# Fitting a nanobody to adenosylmethionine decarboxylase

How does a binder cover greasy side chains that lie among acidic ones? This site on adenosylmethionine decarboxylase, from TACK group archaea, presents methionine, isoleucine and phenylalanine beside glutamate and aspartate. Burying hydrocarbon is generally favorable, but burying an unpartnered charge is costly.

Target: MERAFEYHVIGELFGVSRNLLEDISFVESALIESVMNSGLTLFDIITMRKPNGGVLSIAIIGESHAAVHTWPESGSITVSISSCKDAVSTWRVFWELKRIFGARDHKAIELRSGILLLERAREDLLEAII

Starting nanobody: EVQLLESGGGEVQPGGSLRLSCAASGFKVSSYLMSWYRQAPGKQREWVSIILDRGRTLYAESVKGRFTISRDNAKNTLYLQMSSLRAEDTAVYYCARIPDFDSLDPDGQQYYWGQGTLVTVKP

Here is the predicted structure of the unmutated complex.
Amino acid sequence: MERAFEYHVIGELFGVSRNLLEDISFVESALIESVMNSGLTLFDIITMRKPNGGVLSIAIIGESHAAVHTWPESGSITVSISSCKDAVSTWRVFWELKRIFGARDHKAIELRSGILLLERAREDLLEAII
Amino acid sequence: EVQLLESGGGEVQPGGSLRLSCAASGFKVSSYLMSWYRQAPGKQREWVSIILDRGRTLYAESVKGRFTISRDNAKNTLYLQMSSLRAEDTAVYYCARIPDFDSLDPDGQQYYWGQGTLVTVKP
Repeated sequence: MERAFEYHVIGELFGVSRNLLEDISFVESALIESVMNSGLTLFDIITMRKPNGGVLSIAIIGESHAAVHTWPESGSITVSISSCKDAVSTWRVFWELKRIFGARDHKAIELRSGILLLERAREDLLEAII
Repeated sequence: EVQLLESGGGEVQPGGSLRLSCAASGFKVSSYLMSWYRQAPGKQREWVSIILDRGRTLYAESVKGRFTISRDNAKNTLYLQMSSLRAEDTAVYYCARIPDFDSLDPDGQQYYWGQGTLVTVKP
């Protein structure tokens, strides 16, 4: 059995128009389109308004996720994306979000995580460690 | 063998309607997430619509309110009803079976695409 592995992109988008950040329908659509145009699988999405007037949207991508939190007073979006597929697709979601929101700037990092299933895939584990 | 065959494309005037069909074989459309994409000349393929598990339908902002995705499980066919067509809707439309990247079956971990059907909305 192959090793489980997830790619994460965590970041922020800056310089986004306040009216987009408060628009529940726009924020949800932007996340859906970003995921679907990046070669990832969308299973479901939940979107809600936060007390600050911003929007939280969370997409389920397989056993992973993509989430955006908008902050209207600062003109910014906090983004968290994970996927089992590959780093390119995971970053593509981030870049699609930047494009659709028209953000002027960004900061983001890539992380990797994975849990080795040592007791179930001993031979595969040895190849992965070496 | 998994196959997807799109049909129903053609030329149409602005404001017109078309119904695209995607006949699937080698799997049940009810068992996979099914989607429509399109690719205009010189542009990247872009997502259009998906029918999710349990039947929820979602649409790209540019087609919301004008396009309707549906499926007929008995005919193993996915549909895209397009209305109020615009020049910017001109594209080759693709049916896709969306992978589950957590599947234990390698076949389930990959996209399957049809050959596409051309929709032309006259200027």

Every structure and binding outcome here comes from computation, not experiment. Numbering is sequential along each chain and follows no antibody scheme. Each design changes the baseline, the best nanobody so far.

## 1. p.Ser35Asp

What does an acid do at binder position 35, in CDR1?

The design ranks far worse and is dropped. Ser35 only grazes target Met36, and the aspartate variant has no reliable placement. A charge beside that nonpolar side chain is probably hard to accommodate.

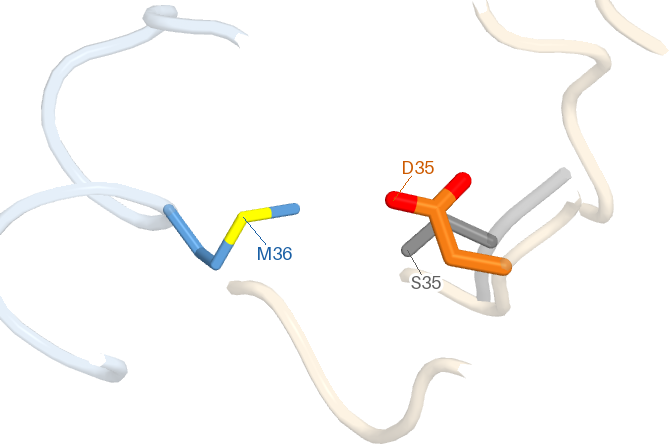
The p.Ser35Asp change near target Met36, with the old side chain gray, the new one orange and target residues blue. Dashes in these pictures mark polar contacts in a single prediction; the discussion ignores those that don't recur across predictions.

## 2. p.Arg56Phe

Can a ring replace this CDR2 arginine?

The modelled interface deteriorates sharply, so Arg56 stays. It forms salt bridges with target Glu28 and Asp44 and a hydrogen bond to the Ile45 backbone. Phenylalanine can do neither, and its variant cannot be docked with confidence.

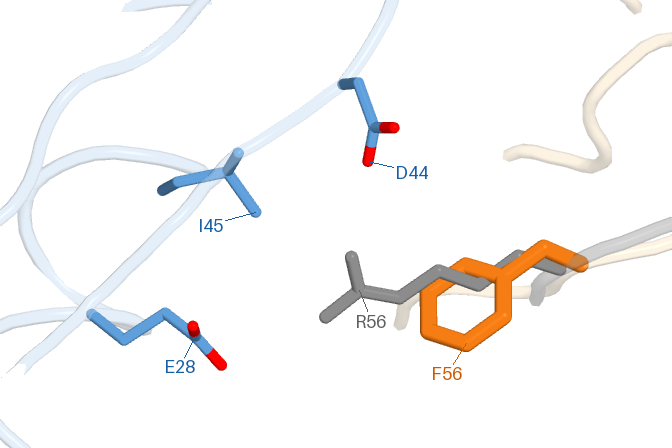
The p.Arg56Phe variant laid onto the baseline pose, with target Glu28, Asp44 and Ile45.

## 3. p.Ser35His

How does histidine fare at position 35?

It makes a much poorer predicted binder, and Ser35 remains. No dependable pose shows what replaces serine's light touch on target Met36. Since histidine is mostly neutral, limited room may explain both results here.

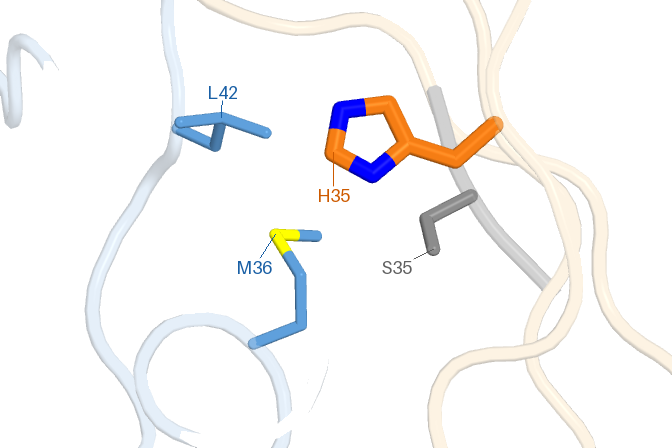
The p.Ser35His change beside target Met36 and Leu42.

## 4. p.Ile50Phe + p.Tyr111Leu

What if CDR2 gains a ring while CDR3 gives one up?

The pair ranks far worse and is discarded. In the baseline, binder Ile50 rests against target Met36, while binder Tyr111 lies on target Gly39 and hydrogen-bonds to its backbone. The variant's placement is uncertain, and neither change can be blamed alone.

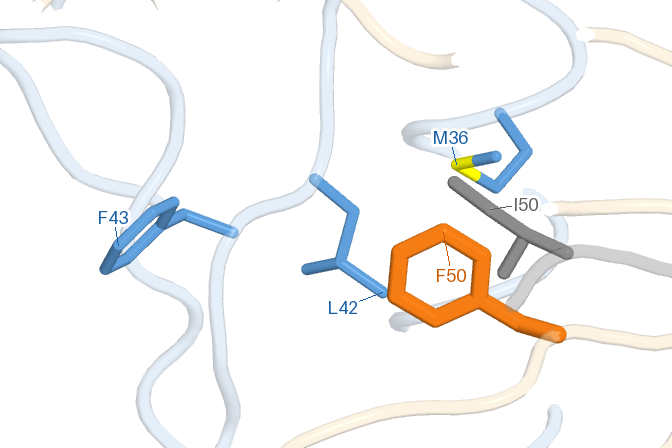
The p.Ile50Phe change with target Met36, Leu42 and Phe43.

## 5. p.Tyr111Phe

Does this CDR3 tyrosine need its hydroxyl?

The ranking is about the same, and the baseline stands. Phe111 loses the hydrogen bond to target Gly39 but still lies against it, and binder Asp100 gains contact with target Phe43. The hydroxyl appears dispensable.

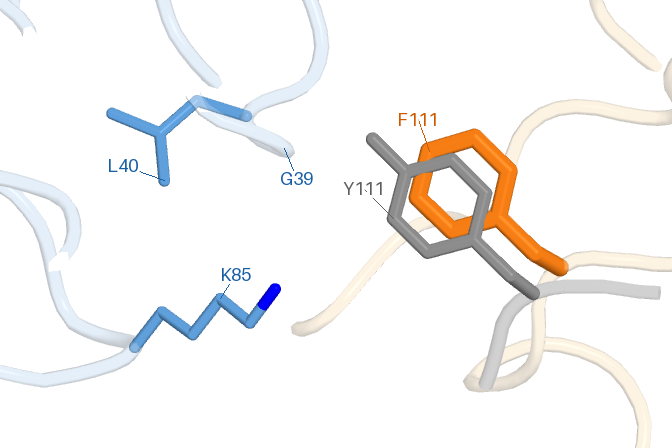
The p.Tyr111Phe change near target Gly39, Leu40 and Lys85.

## 6. p.Leu58Tyr

What happens when this CDR2 leucine becomes tyrosine?

The modelled interface improves, and this design becomes the baseline. Leu58 meets only target Ile32, whereas Tyr58 also reaches Glu28 and Ile45, spanning helix and strand. Binder Lys64 gains a hydrogen bond to target Ser25, though binder Arg56 and Ala60 lose their links to target Glu28 and Glu33, respectively. A broad ring with a polar tip plausibly suits this mixed surface.

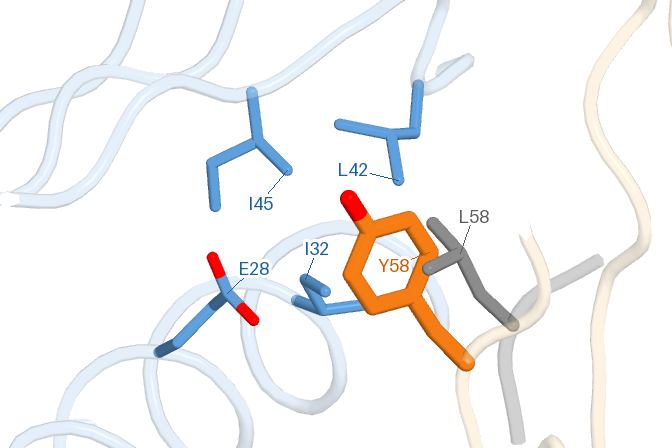
The p.Leu58Tyr change among target Glu28, Ile32, Leu42 and Ile45.

## 7. p.Ile50Thr

Can threonine stand in for isoleucine in CDR2?

The change is predicted to destabilize the complex and is not kept. Ile50 sits against target Met36, which Thr50 scarcely reaches, and binder Leu33 loses contact with target Phe43. Threonine keeps the branching but probably offers too little nonpolar surface.

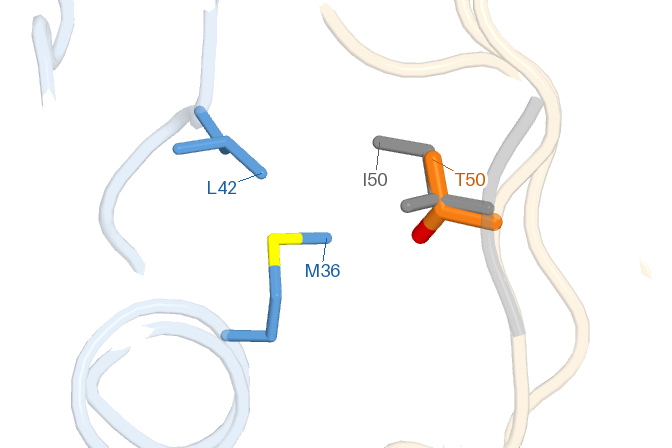
The p.Ile50Thr change beside target Met36 and Leu42.

## 8. p.Asp100Tyr

What comes of trading a CDR3 acid for an aromatic residue?

The design ranks worse, so Asp100 stays. Tyr100 settles against target Phe43, which aspartate only brushes. That added packing does not explain the result, and it shows that more contact need not mean a better rank.

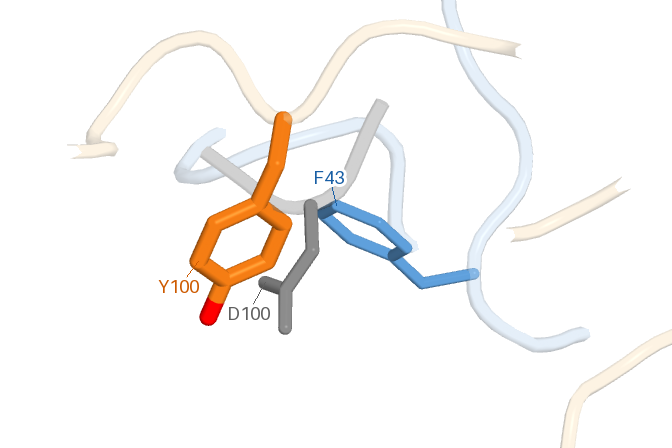
The p.Asp100Tyr change next to target Phe43.

## 9. p.Ile50Pro

How does position 50 respond to proline?

The modelled interface deteriorates severely, and Ile50 is retained. The baseline's contact with target Met36 gives way to an uncertain pose. Proline lacks a backbone NH and may distort the strand that presents this side chain.

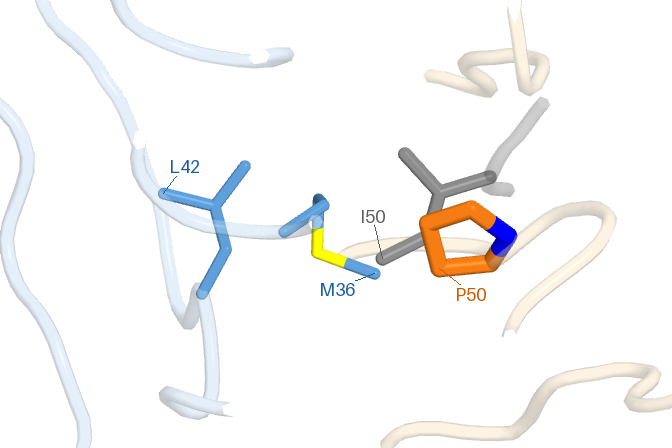
The p.Ile50Pro change with target Met36 and Leu42.

## 10. p.Tyr58Ile

What does a branched aliphatic residue do at position 58?

This is a much poorer predicted binder, so Tyr58 stays. Tyrosine covers target Glu28, Ile32 and Ile45, while the variant finds no convincing placement. Leucine docks in the starting design, which suggests that isoleucine's branching next to the backbone fits badly.

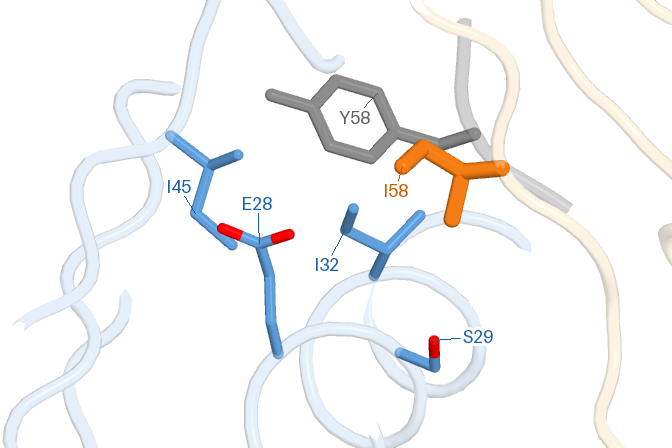
The p.Tyr58Ile change near target Glu28, Ser29, Ile32 and Ile45.

## 11. p.Asp100Phe

How does a ring without a hydroxyl fare at position 100?

It ranks far worse and is set aside. Asp100 makes only glancing contact with target Phe43, and the variant yields no trustworthy pose. With both aromatics ranking lower, aspartate may help through loop shape or solvation.

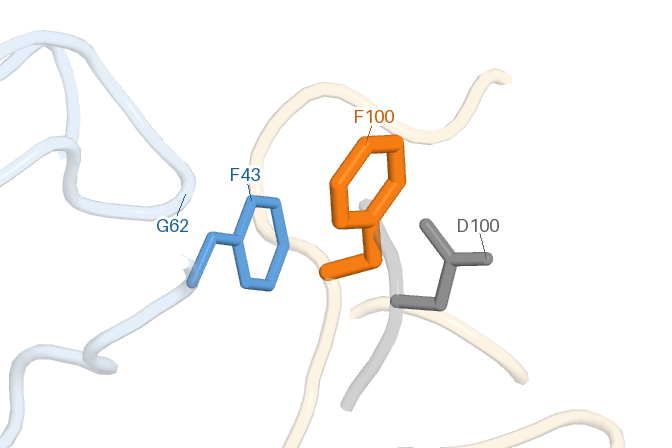
The p.Asp100Phe change beside target Phe43 and Gly62.

## 12. p.Ile50Phe + p.Asp100Tyr

What if CDR2 and CDR3 each gain a ring?

The pair is predicted to destabilize the complex greatly, and the baseline holds. Binder Ile50 normally meets target Met36 and binder Asp100 skims target Phe43, but the variant cannot be placed reliably. Tyr100 ranks worse alone; Phe50 may add crowding, though it is never tested by itself.

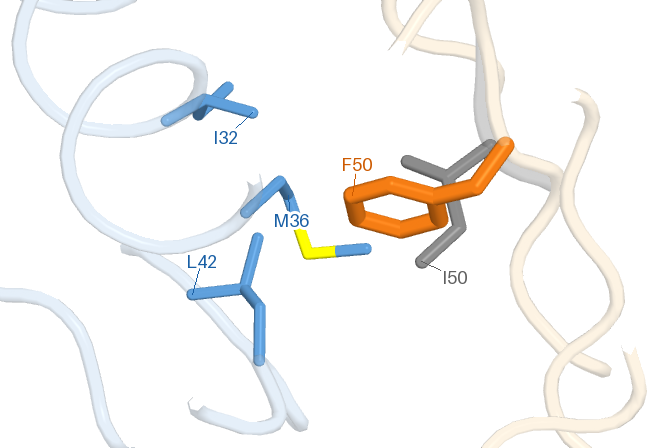
The p.Ile50Phe change with target Ile32, Met36 and Leu42.

## 13. p.Tyr58Asp

Can position 58 take a negative charge?

The design ranks about level with the baseline, which keeps Tyr58. Asp58 gives up tyrosine's packing on target Glu28 and Ile45 and sits near Glu28's like charge, but it still touches target Ile32 and hydrogen-bonds to Ser29. Binder Arg56 regains its salt bridge to target Glu28, and binder Pro99 replaces Ile98 against target Thr41. The polar gains may offset the losses.

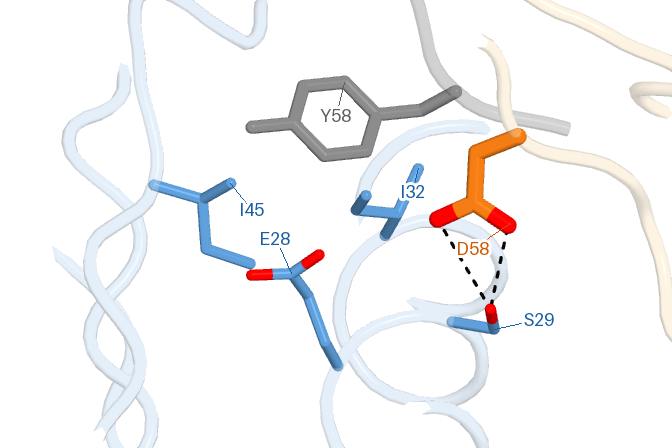
The p.Tyr58Asp change among target Glu28, Ser29, Ile32 and Ile45.

## 14. p.Ser103Pro

Does restricting the CDR3 backbone here matter?

Predicted binding is essentially unchanged, and Ser103 stays. Serine has no lasting contact with the target, and proline merely grazes target Glu63. The position seems peripheral.

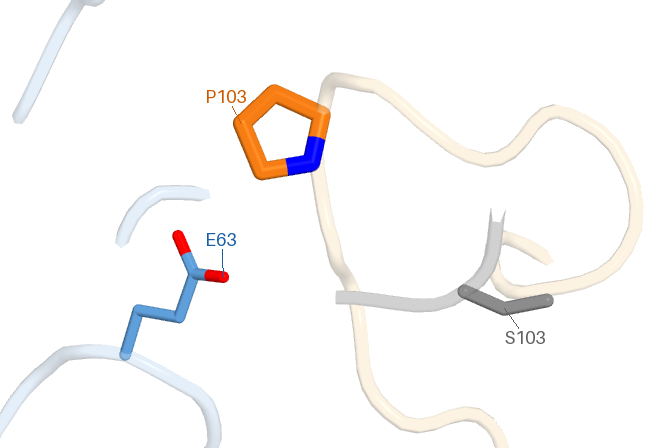
The p.Ser103Pro change near target Glu63, with the old binder laid onto the new pose.

## 15. p.Arg56Lys

Is lysine equivalent to arginine at position 56?

The two rank about equally, and Arg56 is kept. Its salt bridge to target Asp44 disappears, and Lys56 makes no persistent contact. Set against the phenylalanine result, this suggests that a flexible, positive side chain near the target's acids matters more than a particular bridge.

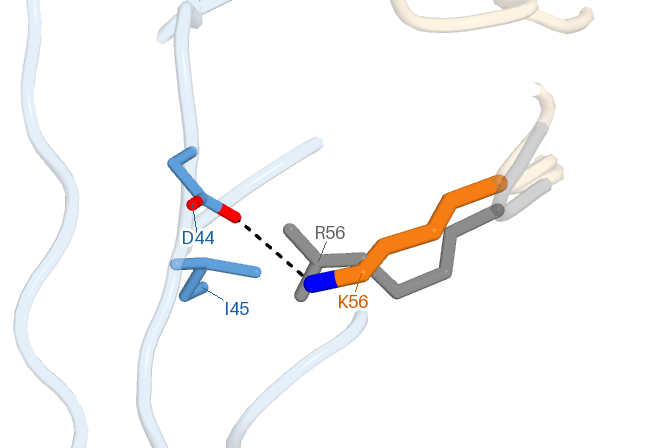
The p.Arg56Lys change with target Asp44 and Ile45.

## 16. p.Lys28Thr + p.Leu33Lys

What if CDR1 loses a lysine at one position and gains one at another?

The result is a far better predicted binder, and both changes enter the baseline. Binder position 28 has no consistent target contact before or after. Where Leu33 touches target Phe43, Lys33 lies along both Leu42 and Phe43 and hydrogen-bonds to the Phe43 backbone.

Elsewhere, target Glu28 gains a salt bridge from binder Arg56 and a hydrogen bond from binder Tyr58, which leaves target Ile45. Binder Pro99 takes over from Ile98 at target Thr41, and binder Lys64 releases target Ser25. Lys33, with its nonpolar stem and hydrogen-bonding tip, is the likelier contributor, but no design separates the two changes.

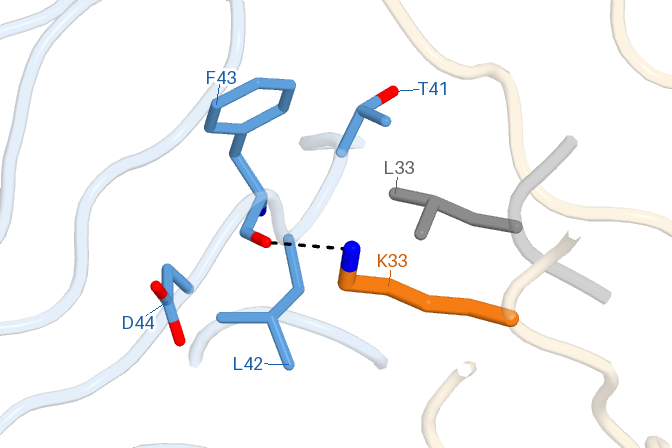
The p.Leu33Lys change beside target Thr41, Leu42, Phe43 and Asp44.

## 17. p.Leu52Ile + p.Tyr58Asp

How do a shifted branch and an acid combine in CDR2?

The modelled interface deteriorates greatly, and neither change is kept. In the baseline, binder Leu52 hardly reaches target Leu42, while binder Tyr58 covers target Glu28 and Ile32 and hydrogen-bonds to Glu28. The variant has no credible pose. Ile52 may fit poorly, or Asp58, tolerated earlier, may cost more now that tyrosine makes that bond.

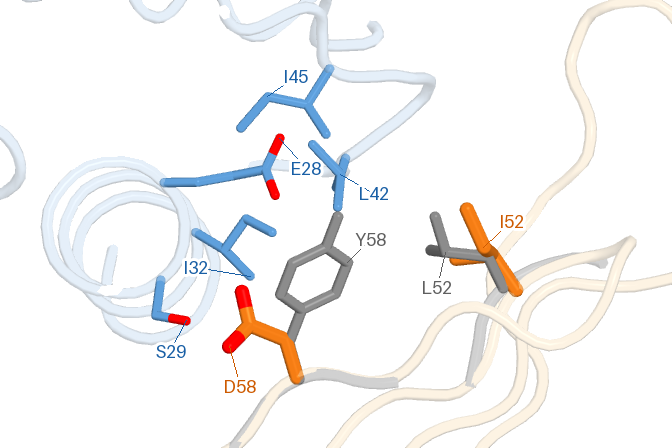
The p.Leu52Ile + p.Tyr58Asp variant laid onto the baseline pose, with target Glu28, Ser29, Ile32, Leu42 and Ile45.

## 18. p.Leu52Met

What does an unbranched side chain do at position 52?

It is predicted to stabilize the complex and is carried forward. Met52 rests against target Leu42, which leucine only skims. Methionine's length and flexibility probably close a small nonpolar gap.

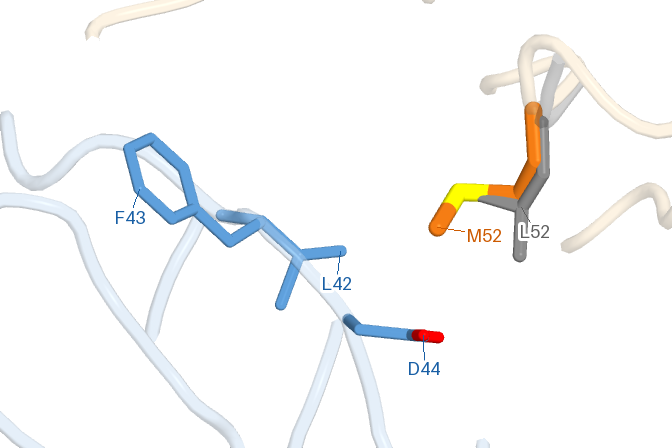
The p.Leu52Met change near target Leu42, Phe43 and Asp44.

## What this target wants

The best design overall carries p.Lys28Thr + p.Leu33Lys + p.Leu52Met + p.Leu58Tyr. It ranks far better than the start, and its interface is predicted with confidence.

Final nanobody: EVQLLESGGGEVQPGGSLRLSCAASGFTVSSYKMSWYRQAPGKQREWVSIIMDRGRTYYAESVKGRFTISRDNAKNTLYLQMSSLRAEDTAVYYCARIPDFDSLDPDGQQYYWGQGTLVTVKP

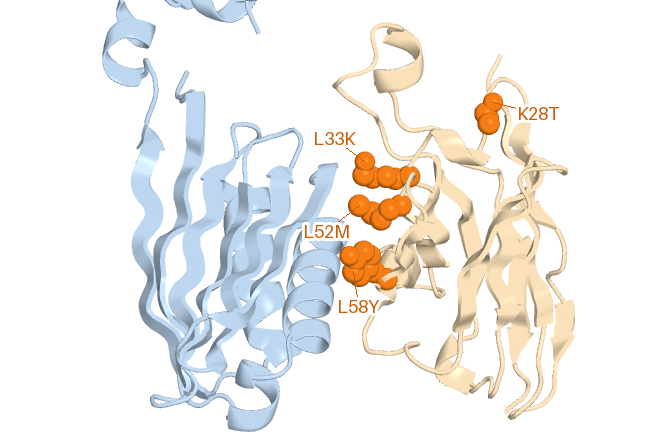
The whole final complex, with the target pale blue, the binder pale orange and side chains that differ from the start as orange spheres.

The predictions favor well-fitted nonpolar side chains over the target's greasy center: binder Ile50 on target Met36 and binder Met52 on target Leu42. Beside these, they favor residues that both pack and hydrogen-bond: binder Tyr58 at target Glu28 and Ile32, and binder Lys33, tested only with Thr28, along target Leu42 and Phe43.

Unchanged residues complete the modelled interface. The binder's framework residues Trp47, Ala60 and Glu61 meet the target helix, its Pro99, Phe101 and Tyr111 gather around target Thr41, and its Arg54 pairs with target Asp44.

On the binder, the predictions also favor a small serine at 35, a positive residue at 56 and aspartate over aromatics at 100. They disfavor aspartate or histidine at 35, threonine or proline at 50, phenylalanine at 56 and isoleucine at 58.